A tryptophan sits on a helix of adenylyl-sulfate kinase from an unclassified Nitrospirota bacterium, its broad ring offering both a greasy face and a hydrogen-bond donor. The site around it, a mix of hydrophobic and charged side chains, was the target for a two-helix minibinder of 73 residues. Every structure here was predicted, and every change in binding came from a model's judgement of those structures, with nothing measured.

The target: MSATSFCIWFTGLPASGKSTLAGAVAEEMRRRGLDPVVLESDAMRRLLTPEPDYSEKERDWFYGAVVELARMFVEKGVPVLIDATGNRRAYRARGRRVLPLFAEVFVDTPLDVCMDRDPKGIYTKGRAGESRTVPGLGASYEAPESPEVFCRGNEPAETGASKVLAFMEERGWIERANG

The starting binder: DAREEVEEAAAKFLEEVKEFAKIVRKIEKAADDDDDDDEDFEEYIASLARQRKKAEYAFDEFIRARREYRRRR

The two are predicted to dock like this:
Amino acid sequence: MSATSFCIWFTGLPASGKSTLAGAVAEEMRRRGLDPVVLESDAMRRLLTPEPDYSEKERDWFYGAVVELARMFVEKGVPVLIDATGNRRAYRARGRRVLPLFAEVFVDTPLDVCMDRDPKGIYTKGRAGESRTVPGLGASYEAPESPEVFCRGNEPAETGASKVLAFMEERGWIERANG
Amino acid sequence: DAREEVEEAAAKFLEEVKEFAKIVRKIEKAADDDDDDDEDFEEYIASLARQRKKAEYAFDEFIRARREYRRRR
């Protein structure tokens, strides 16, 4: 019988740097001998909704499934990192309600910076009016009101990762590295 | 070896999750189609319940294999 583990949801606009931050946190956790599961939204969509329409109904189902998968892992003592915009507060609030040890990390990158980065061309399509589903353009993005960890979009990923790990240490979720 | 067992168990779990998602899609299509037989809809629901159990079993096997691999490292 394993003690319940924790879940951290990394949110922010597309191209905010949230995936880079989540990866840096996972890498440091692995260096410390932990083995988190990363539930990344693009991979999860290929599994659960391979032909997505991005409707609110589909997003509600999709994020509910992601939260349920996270619950399964944490109940077995496996830490979970969710790497997903989850554009409505309600989607992330479901995680907070369902998961006993939950935290939200907000990567606050201004929309104009995200649009300049645009590594997948998502915003280019949204500006051309081709997609109403892009958070920040056609679809809303509801920033967290009280995230447990706040990261600026122009911070180095290692700085953000140090903040997230310090938070986990302060909550007693992981052991301090150099106590 | 233990690493291969973890990889095989993970693949099996993901396969069962994928099959679950396919059944959900069939249920949604059946709910939108007025021509569907009620018996067909009931069979989709029963199939979903069976597939959930398969995915849960595969998940437990994956967790067990993963724990064994980590214990031996």

On the binder's first helix, Phe13 rested on the target's Met72, Leu14 and Val17 on Leu47, Ala21 on Leu48, and Val24 on that tryptophan, Trp61. On its second helix, Phe59, Phe62 and Ile63 gathered around the target's Phe73, while Arg66 and Arg70 paired with the target's Asp35. Each mutant carried several swaps in the binder and faced the incumbent, the best design up to that point.

The first mutant took lysine 18 to arginine, alanine 21 to methionine, valine 24 to phenylalanine and arginine 67 to asparagine. Interaction with the target was predicted to be strongly disfavoured. No reliable pose emerged, so any crowding by the larger side chains at the target's Leu48 and Trp61 remained conjecture.

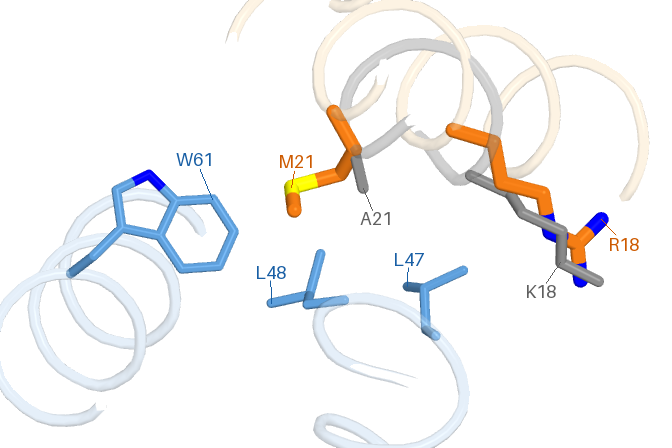
Alanine 21 to methionine and lysine 18 to arginine, with old side chains in gray, new ones in orange and the target's Leu47, Leu48 and Trp61 in blue. The close-ups each come from a single predicted structure, whose polar contacts are dashed; the text counts only contacts that most of the models share.

With phenylalanine 13 to leucine, alanine 21 to glycine and arginine 25 to methionine, the binder performed far worse than the incumbent in the model. It could not be placed with confidence. The side chains facing the target's Met72 and Leu48 both shrank, and glycine may also have loosened the helix.

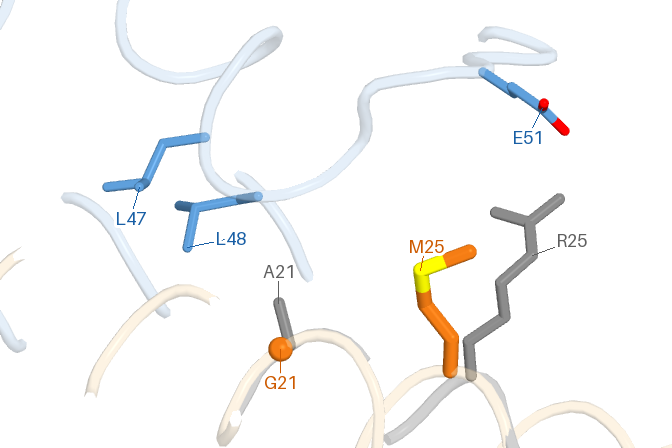
Arginine 25 to methionine and alanine 21 to glycine, overlaid on the earlier pose near the target's Leu47, Leu48 and Glu51.

Next came phenylalanine 13 to tyrosine, lysine 18 to methionine, arginine 25 to tyrosine and phenylalanine 59 to leucine. Together they lowered predicted binding sharply. Both phenylalanines had touched the target's Met72, but with the pose uncertain, no single swap could be blamed.

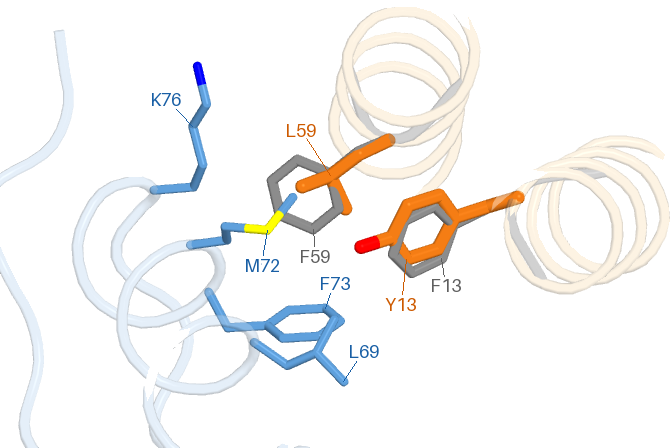
Phenylalanine 59 to leucine and phenylalanine 13 to tyrosine, overlaid on the earlier pose by the target's Leu69, Met72, Phe73 and Lys76.

Leucine 14 to isoleucine was paired with phenylalanine 59 to glutamine. The computed verdict was a heavy loss. Phe59 had lain against the target's Met72, Phe73 and Lys76, a largely greasy surface that plausibly suited a polar amide poorly, though there was no dependable pose to check.

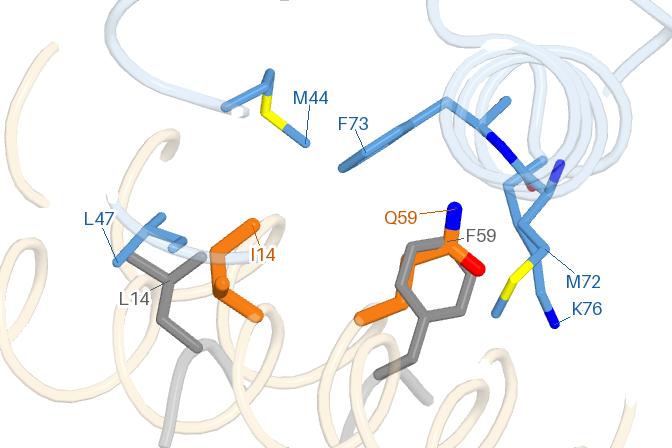
Phenylalanine 59 to glutamine and leucine 14 to isoleucine, with the target's Met44, Leu47, Met72, Phe73 and Lys76.

Another mutant combined valine 24 to aspartate with glutamate 28 to phenylalanine. By the model's reckoning it was a stronger binder, and it became the incumbent. Valine had simply leaned on the target's Trp61, whereas aspartate kept that contact and added a hydrogen bond, presumably to the ring NH. Glu28 had found no steady partner, but Phe28 lay against the target's Lys57, whose long carbon chain can support a ring. The binder's Arg25 also settled onto the target's Thr49 and Trp61. Either swap, or both, could have supplied the gain.

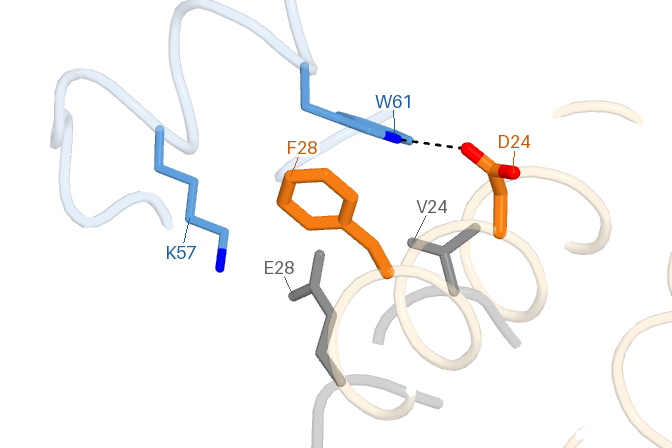
Valine 24 to aspartate and glutamate 28 to phenylalanine, beside the target's Lys57 and Trp61.

Onto that design went alanine 21 to phenylalanine, tyrosine 44 to leucine, aspartate 60 to serine and phenylalanine 62 to tyrosine. The predicted interaction was favoured, and all four swaps were carried forward. Ala21 had reached only the target's Leu48 and Trp61; the new ring extended to Ala65, Glu68 and Leu69 as well, apparently filling spare room. The binder's Tyr62 stayed on the target's Phe73, and its position 44 remained off the interface. Ser60 gave up a salt bridge to the target's Lys76, while Leu14 and Val17 slipped off the target's Leu47. Phe21 was the likeliest contributor, though it was not tested alone.

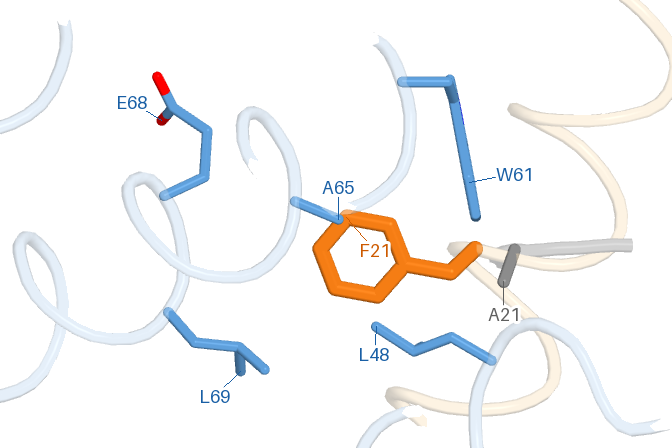
Alanine 21 to phenylalanine among the target's Leu48, Trp61, Ala65, Glu68 and Leu69.

The mutant bearing phenylalanine 21 to glutamate, aspartate 32 to glutamine and arginine 67 to serine fared much worse than the incumbent in the prediction. No trustworthy pose was found. A carboxylate seemed a poor fit for a mostly hydrophobic hollow bordered by the target's Glu68. The swaps also removed the charge that had paired with the target's Lys57 and the arginine that had hydrogen-bonded to its Ser2 and Lys76 backbone.

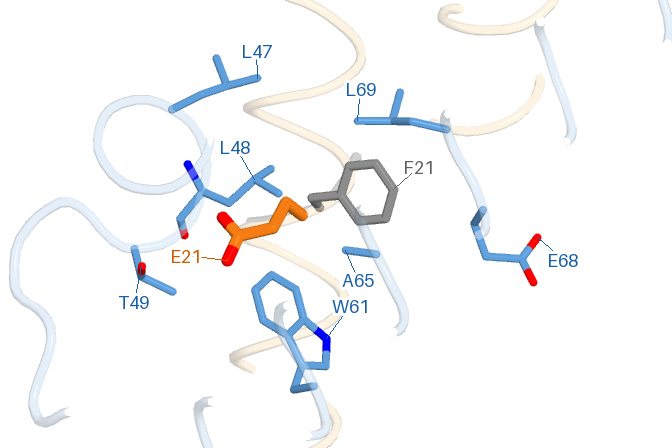
Phenylalanine 21 to glutamate, overlaid on the earlier pose among target residues including Leu48, Trp61, Glu68 and Leu69.

Lysine 18 to valine, together with arginine 25 to serine, cut modelled binding steeply. Val18 still met the target's Leu47, and Ser25 still touched Trp61. However, the short, neutral serine lost arginine's contact with the target's Thr49 and its salt bridge to Glu58, suggesting that reach and positive charge mattered there.

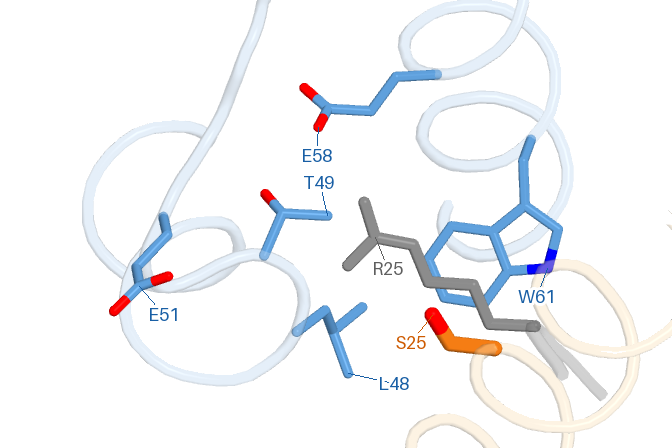
Arginine 25 to serine near the target's Thr49, Glu58 and Trp61.

Leucine 14 to phenylalanine, aspartate 24 to valine, aspartate 32 to glutamine and tyrosine 62 to isoleucine were scored together. The predicted verdict was a large loss. Leu14 had only grazed the target's Leu47, while Phe14 pressed against Leu39, Met44, Leu47 and Phe73, and Ile62 held on to Phe73. Yet the pose shifted, and the binder's Phe21 came away from the target's Ala65 and Leu69. The hydrogen bond to Trp61 and the salt bridge to Lys57 vanished too. Extra packing in one place apparently could not repay those losses.

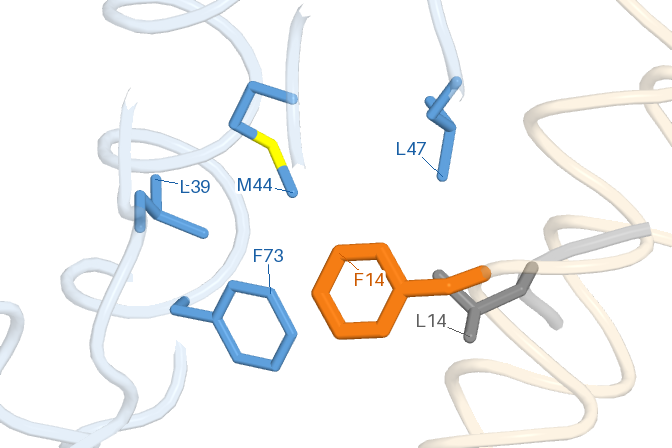
Leucine 14 to phenylalanine with the target's Leu39, Met44, Leu47 and Phe73.

Lysine 18 to glutamate plus isoleucine 63 to valine made, by the model's estimate, a far weaker binder. Its placement was unresolved. One swap reversed a charge beside the target's Leu47 and the other trimmed a side chain touching Phe73 and Lys76, but those contacts did not explain so large a drop.

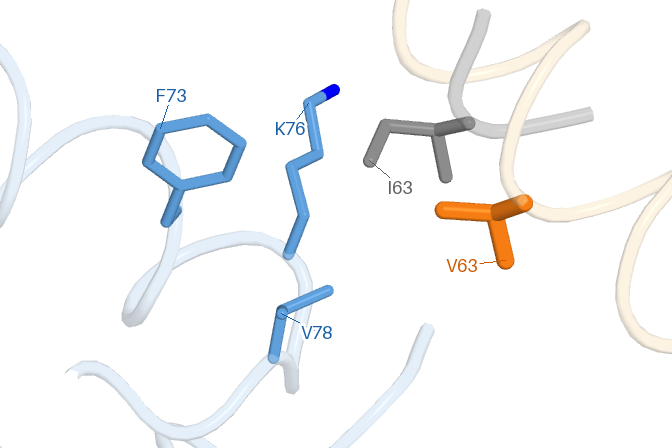
Isoleucine 63 to valine beside the target's Phe73, Lys76 and Val78.

Under arginine 25 to glutamate and tyrosine 62 to arginine, the computed interaction was heavily disfavoured. The model settled on no convincing pose. Glu25 would have faced the target's Glu58 with a like charge, and Arg62 put a charge where a ring had met the target's Phe73. Either might have been costly.

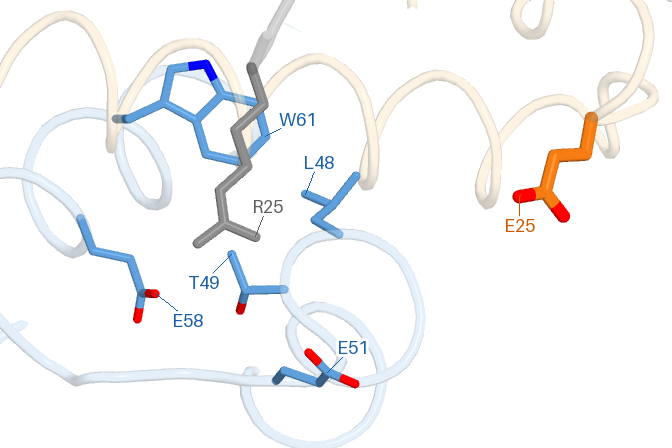
Arginine 25 to glutamate, overlaid on the earlier pose near the target's Thr49, Glu58 and Trp61.

The form with arginine 25 to tryptophan and phenylalanine 59 to aspartate was predicted to perform far below the incumbent. Its docking was also uncertain. Tryptophan could not replace the salt bridge to the target's Glu58, and aspartate probably suited the greasy Met72 and Phe73 poorly, despite Lys76 nearby.

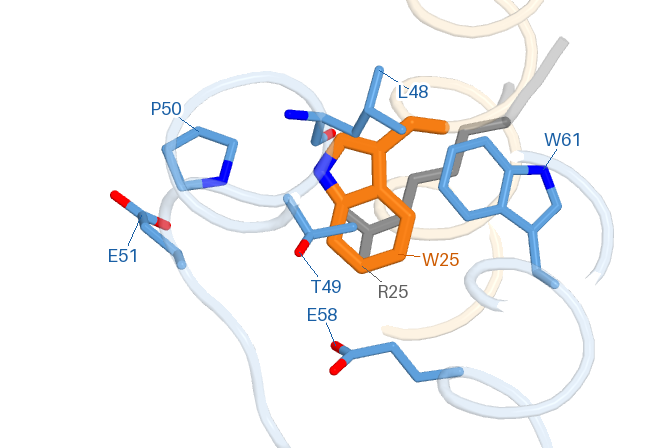
Arginine 25 to tryptophan near the target's Thr49, Pro50, Glu58 and Trp61.

Lysine 18 to glutamate returned alongside phenylalanine 28 to leucine, and expected binding fell a long way. Glu18 still touched the target's Leu47, and Leu28 kept the ring's partners, Lys57 and Trp61. Nearby, the binder's Arg25 lost Thr49 and its Asp32 no longer packed against Lys57. These modest changes accounted poorly for the drop, although both mutants carrying Glu18 had now done badly.

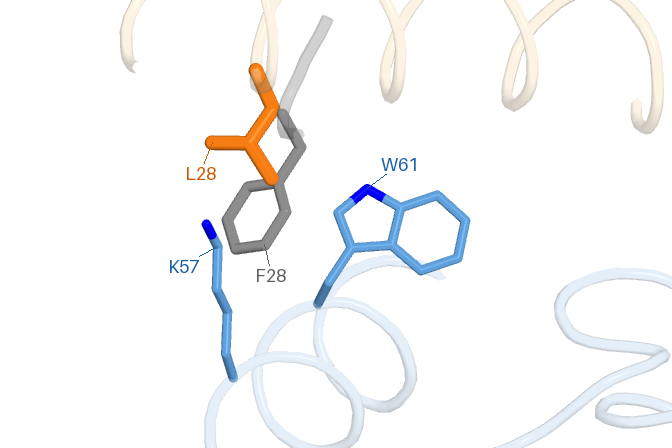
Phenylalanine 28 to leucine against the target's Lys57 and Trp61.

For arginine 25 to isoleucine with arginine 66 to tyrosine, the model's verdict was a severe loss. It offered no credible pose. The arginines had formed salt bridges with the target's Glu58 and Asp35 respectively, so neutral replacements may have released both ends of the interface.

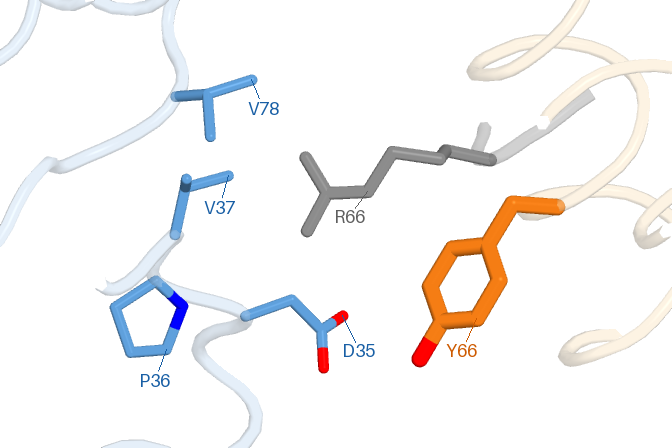
Arginine 66 to tyrosine by the target's Asp35, Pro36, Val37 and Val78.

Phenylalanine 21 to tyrosine, aspartate 32 to proline and arginine 66 to tryptophan gave what the model reckoned a much weaker binder. The pose moved. Tyr21 kept the target's Leu48, Trp61 and Ala65 but lost Glu68 and Leu69, perhaps because its hydroxyl fitted badly. Pro32, a helix breaker, let go of the target's Lys57, and Trp66 traded Asp35 for packing on Val78. The binder's Arg25 also lost its salt bridge to Glu58.

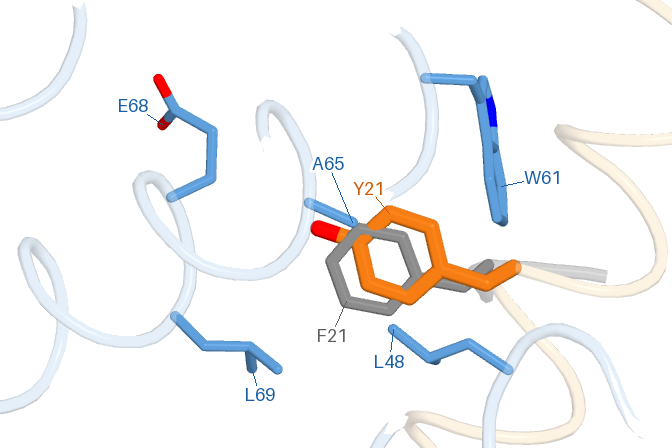
Phenylalanine 21 to tyrosine with the target's Leu48, Trp61, Ala65, Glu68 and Leu69.

A further mutant joined lysine 18 to arginine, glutamate 56 to aspartate and phenylalanine 59 to leucine. Interaction was predicted to be favoured, making this the new incumbent. Arg18 stayed on the target's Leu47, Asp56 just brushed Lys76, and Leu59 preserved the ring's contacts with Met72, Phe73 and Lys76.

The larger changes lay elsewhere. The binder's Phe20 took over the target's Met72 from Phe13, and its Arg52 gained a salt bridge to the target's Glu68, albeit near the like-charged target Arg71. Arg25 lost Thr49, and Arg66 lost a backbone hydrogen bond to the target's Asp35. The smaller leucine may have let the helices settle differently. Arg18 and Leu59 had each appeared in an earlier losing mutant, so their value seemed to depend on their company.

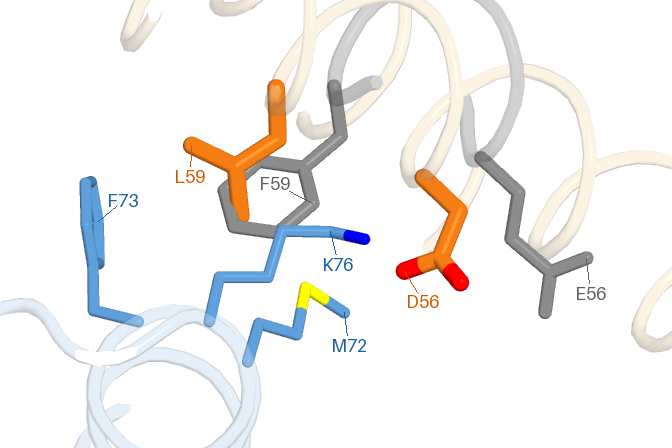
Phenylalanine 59 to leucine and glutamate 56 to aspartate, near the target's Met72, Phe73 and Lys76.

With phenylalanine 20 to tyrosine, aspartate 32 to serine and arginine 71 to alanine, modelled performance was on a par with the incumbent, which stayed. Tyr20 kept the target's Met72, which the binder's Phe21 now touched too, and the binder's Arg71 had no steady contact to lose. Ser32 surrendered the salt bridge to the target's Lys57, suggesting that it was dispensable here.

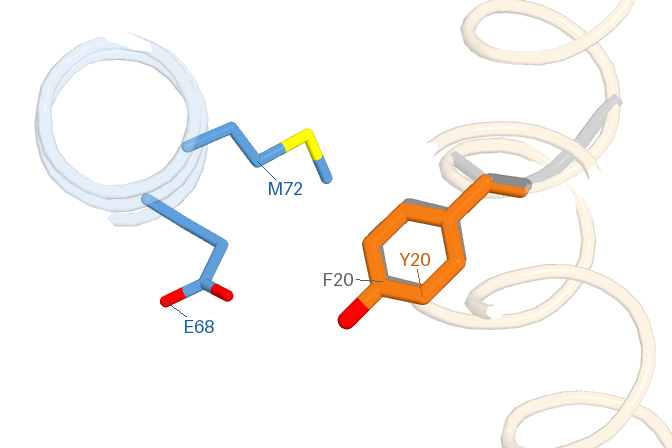
Phenylalanine 20 to tyrosine beside the target's Glu68 and Met72.

Phenylalanine 20 to tyrosine, this time with arginine 70 to alanine, kept predicted binding about steady and left the incumbent in place. Tyr20 and Phe21 again met the target's Met72. Ala70 gave up contact with the target's Asp35 and a hydrogen bond to its Leu34 backbone, perhaps tolerable because Arg66 remained.

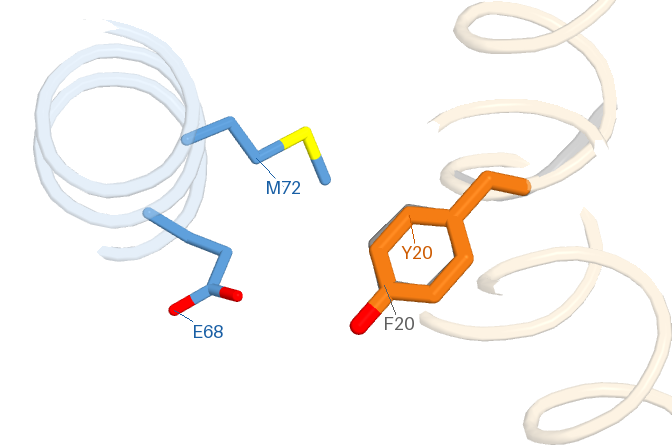
Phenylalanine 20 to tyrosine, from the mutant with Ala70, shown with the target's Glu68 and Met72.

The best design overall was therefore the one that introduced Arg18, Asp56 and Leu59, having inherited Phe21, Asp24, Phe28, Leu44, Ser60 and Tyr62. It was predicted to bind far better than the start, with a confidently modelled interface.

Its sequence: DAREEVEEAAAKFLEEVREFFKIDRKIFKAADDDDDDDEDFEELIASLARQRKKADYALSEYIRARREYRRRR

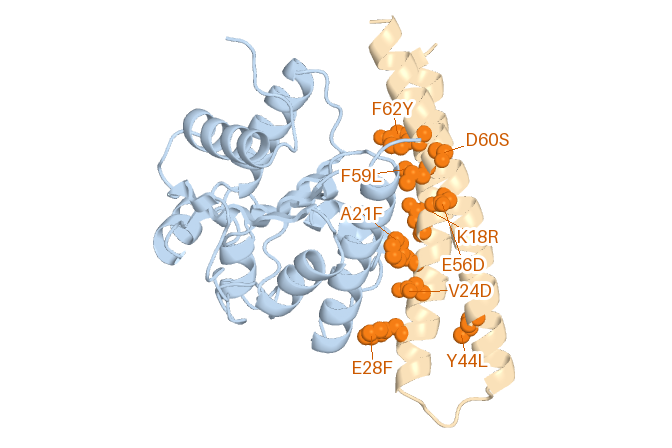
The final complex, with the target in pale blue, the binder in pale orange and side chains that differ from the start as orange spheres.

What the predictions favoured, always judged from combined swaps, was a hydrophobic centre with well-matched polar partners around it. On the binder's first helix, that meant phenylalanine at 21 in the hollow by the target's Leu48, Trp61, Ala65 and Leu69. The target's Trp61 was further served by a hydrogen-bonding aspartate at binder position 24, phenylalanine at 28 that also covered Lys57, and arginine at 25 that reached Glu58. Lysine or arginine suited binder position 18, beside the target's Leu47, and either phenylalanine or tyrosine suited 20, on Met72.

On the second helix, the model preferred hydrophobic side chains, Leu59 and Ile63, against the target's patch from Met72 to Val78. It also kept Arg52 facing the target's Glu68 and Glu75, and Arg66 facing Asp35. The binder's Asp32 and Arg70 looked more negotiable.

The predictions argued against charged or polar groups at binder positions 21 and 59, glutamate at 18, giving up arginine at 25 or 66, and added bulk that came with a displaced pose.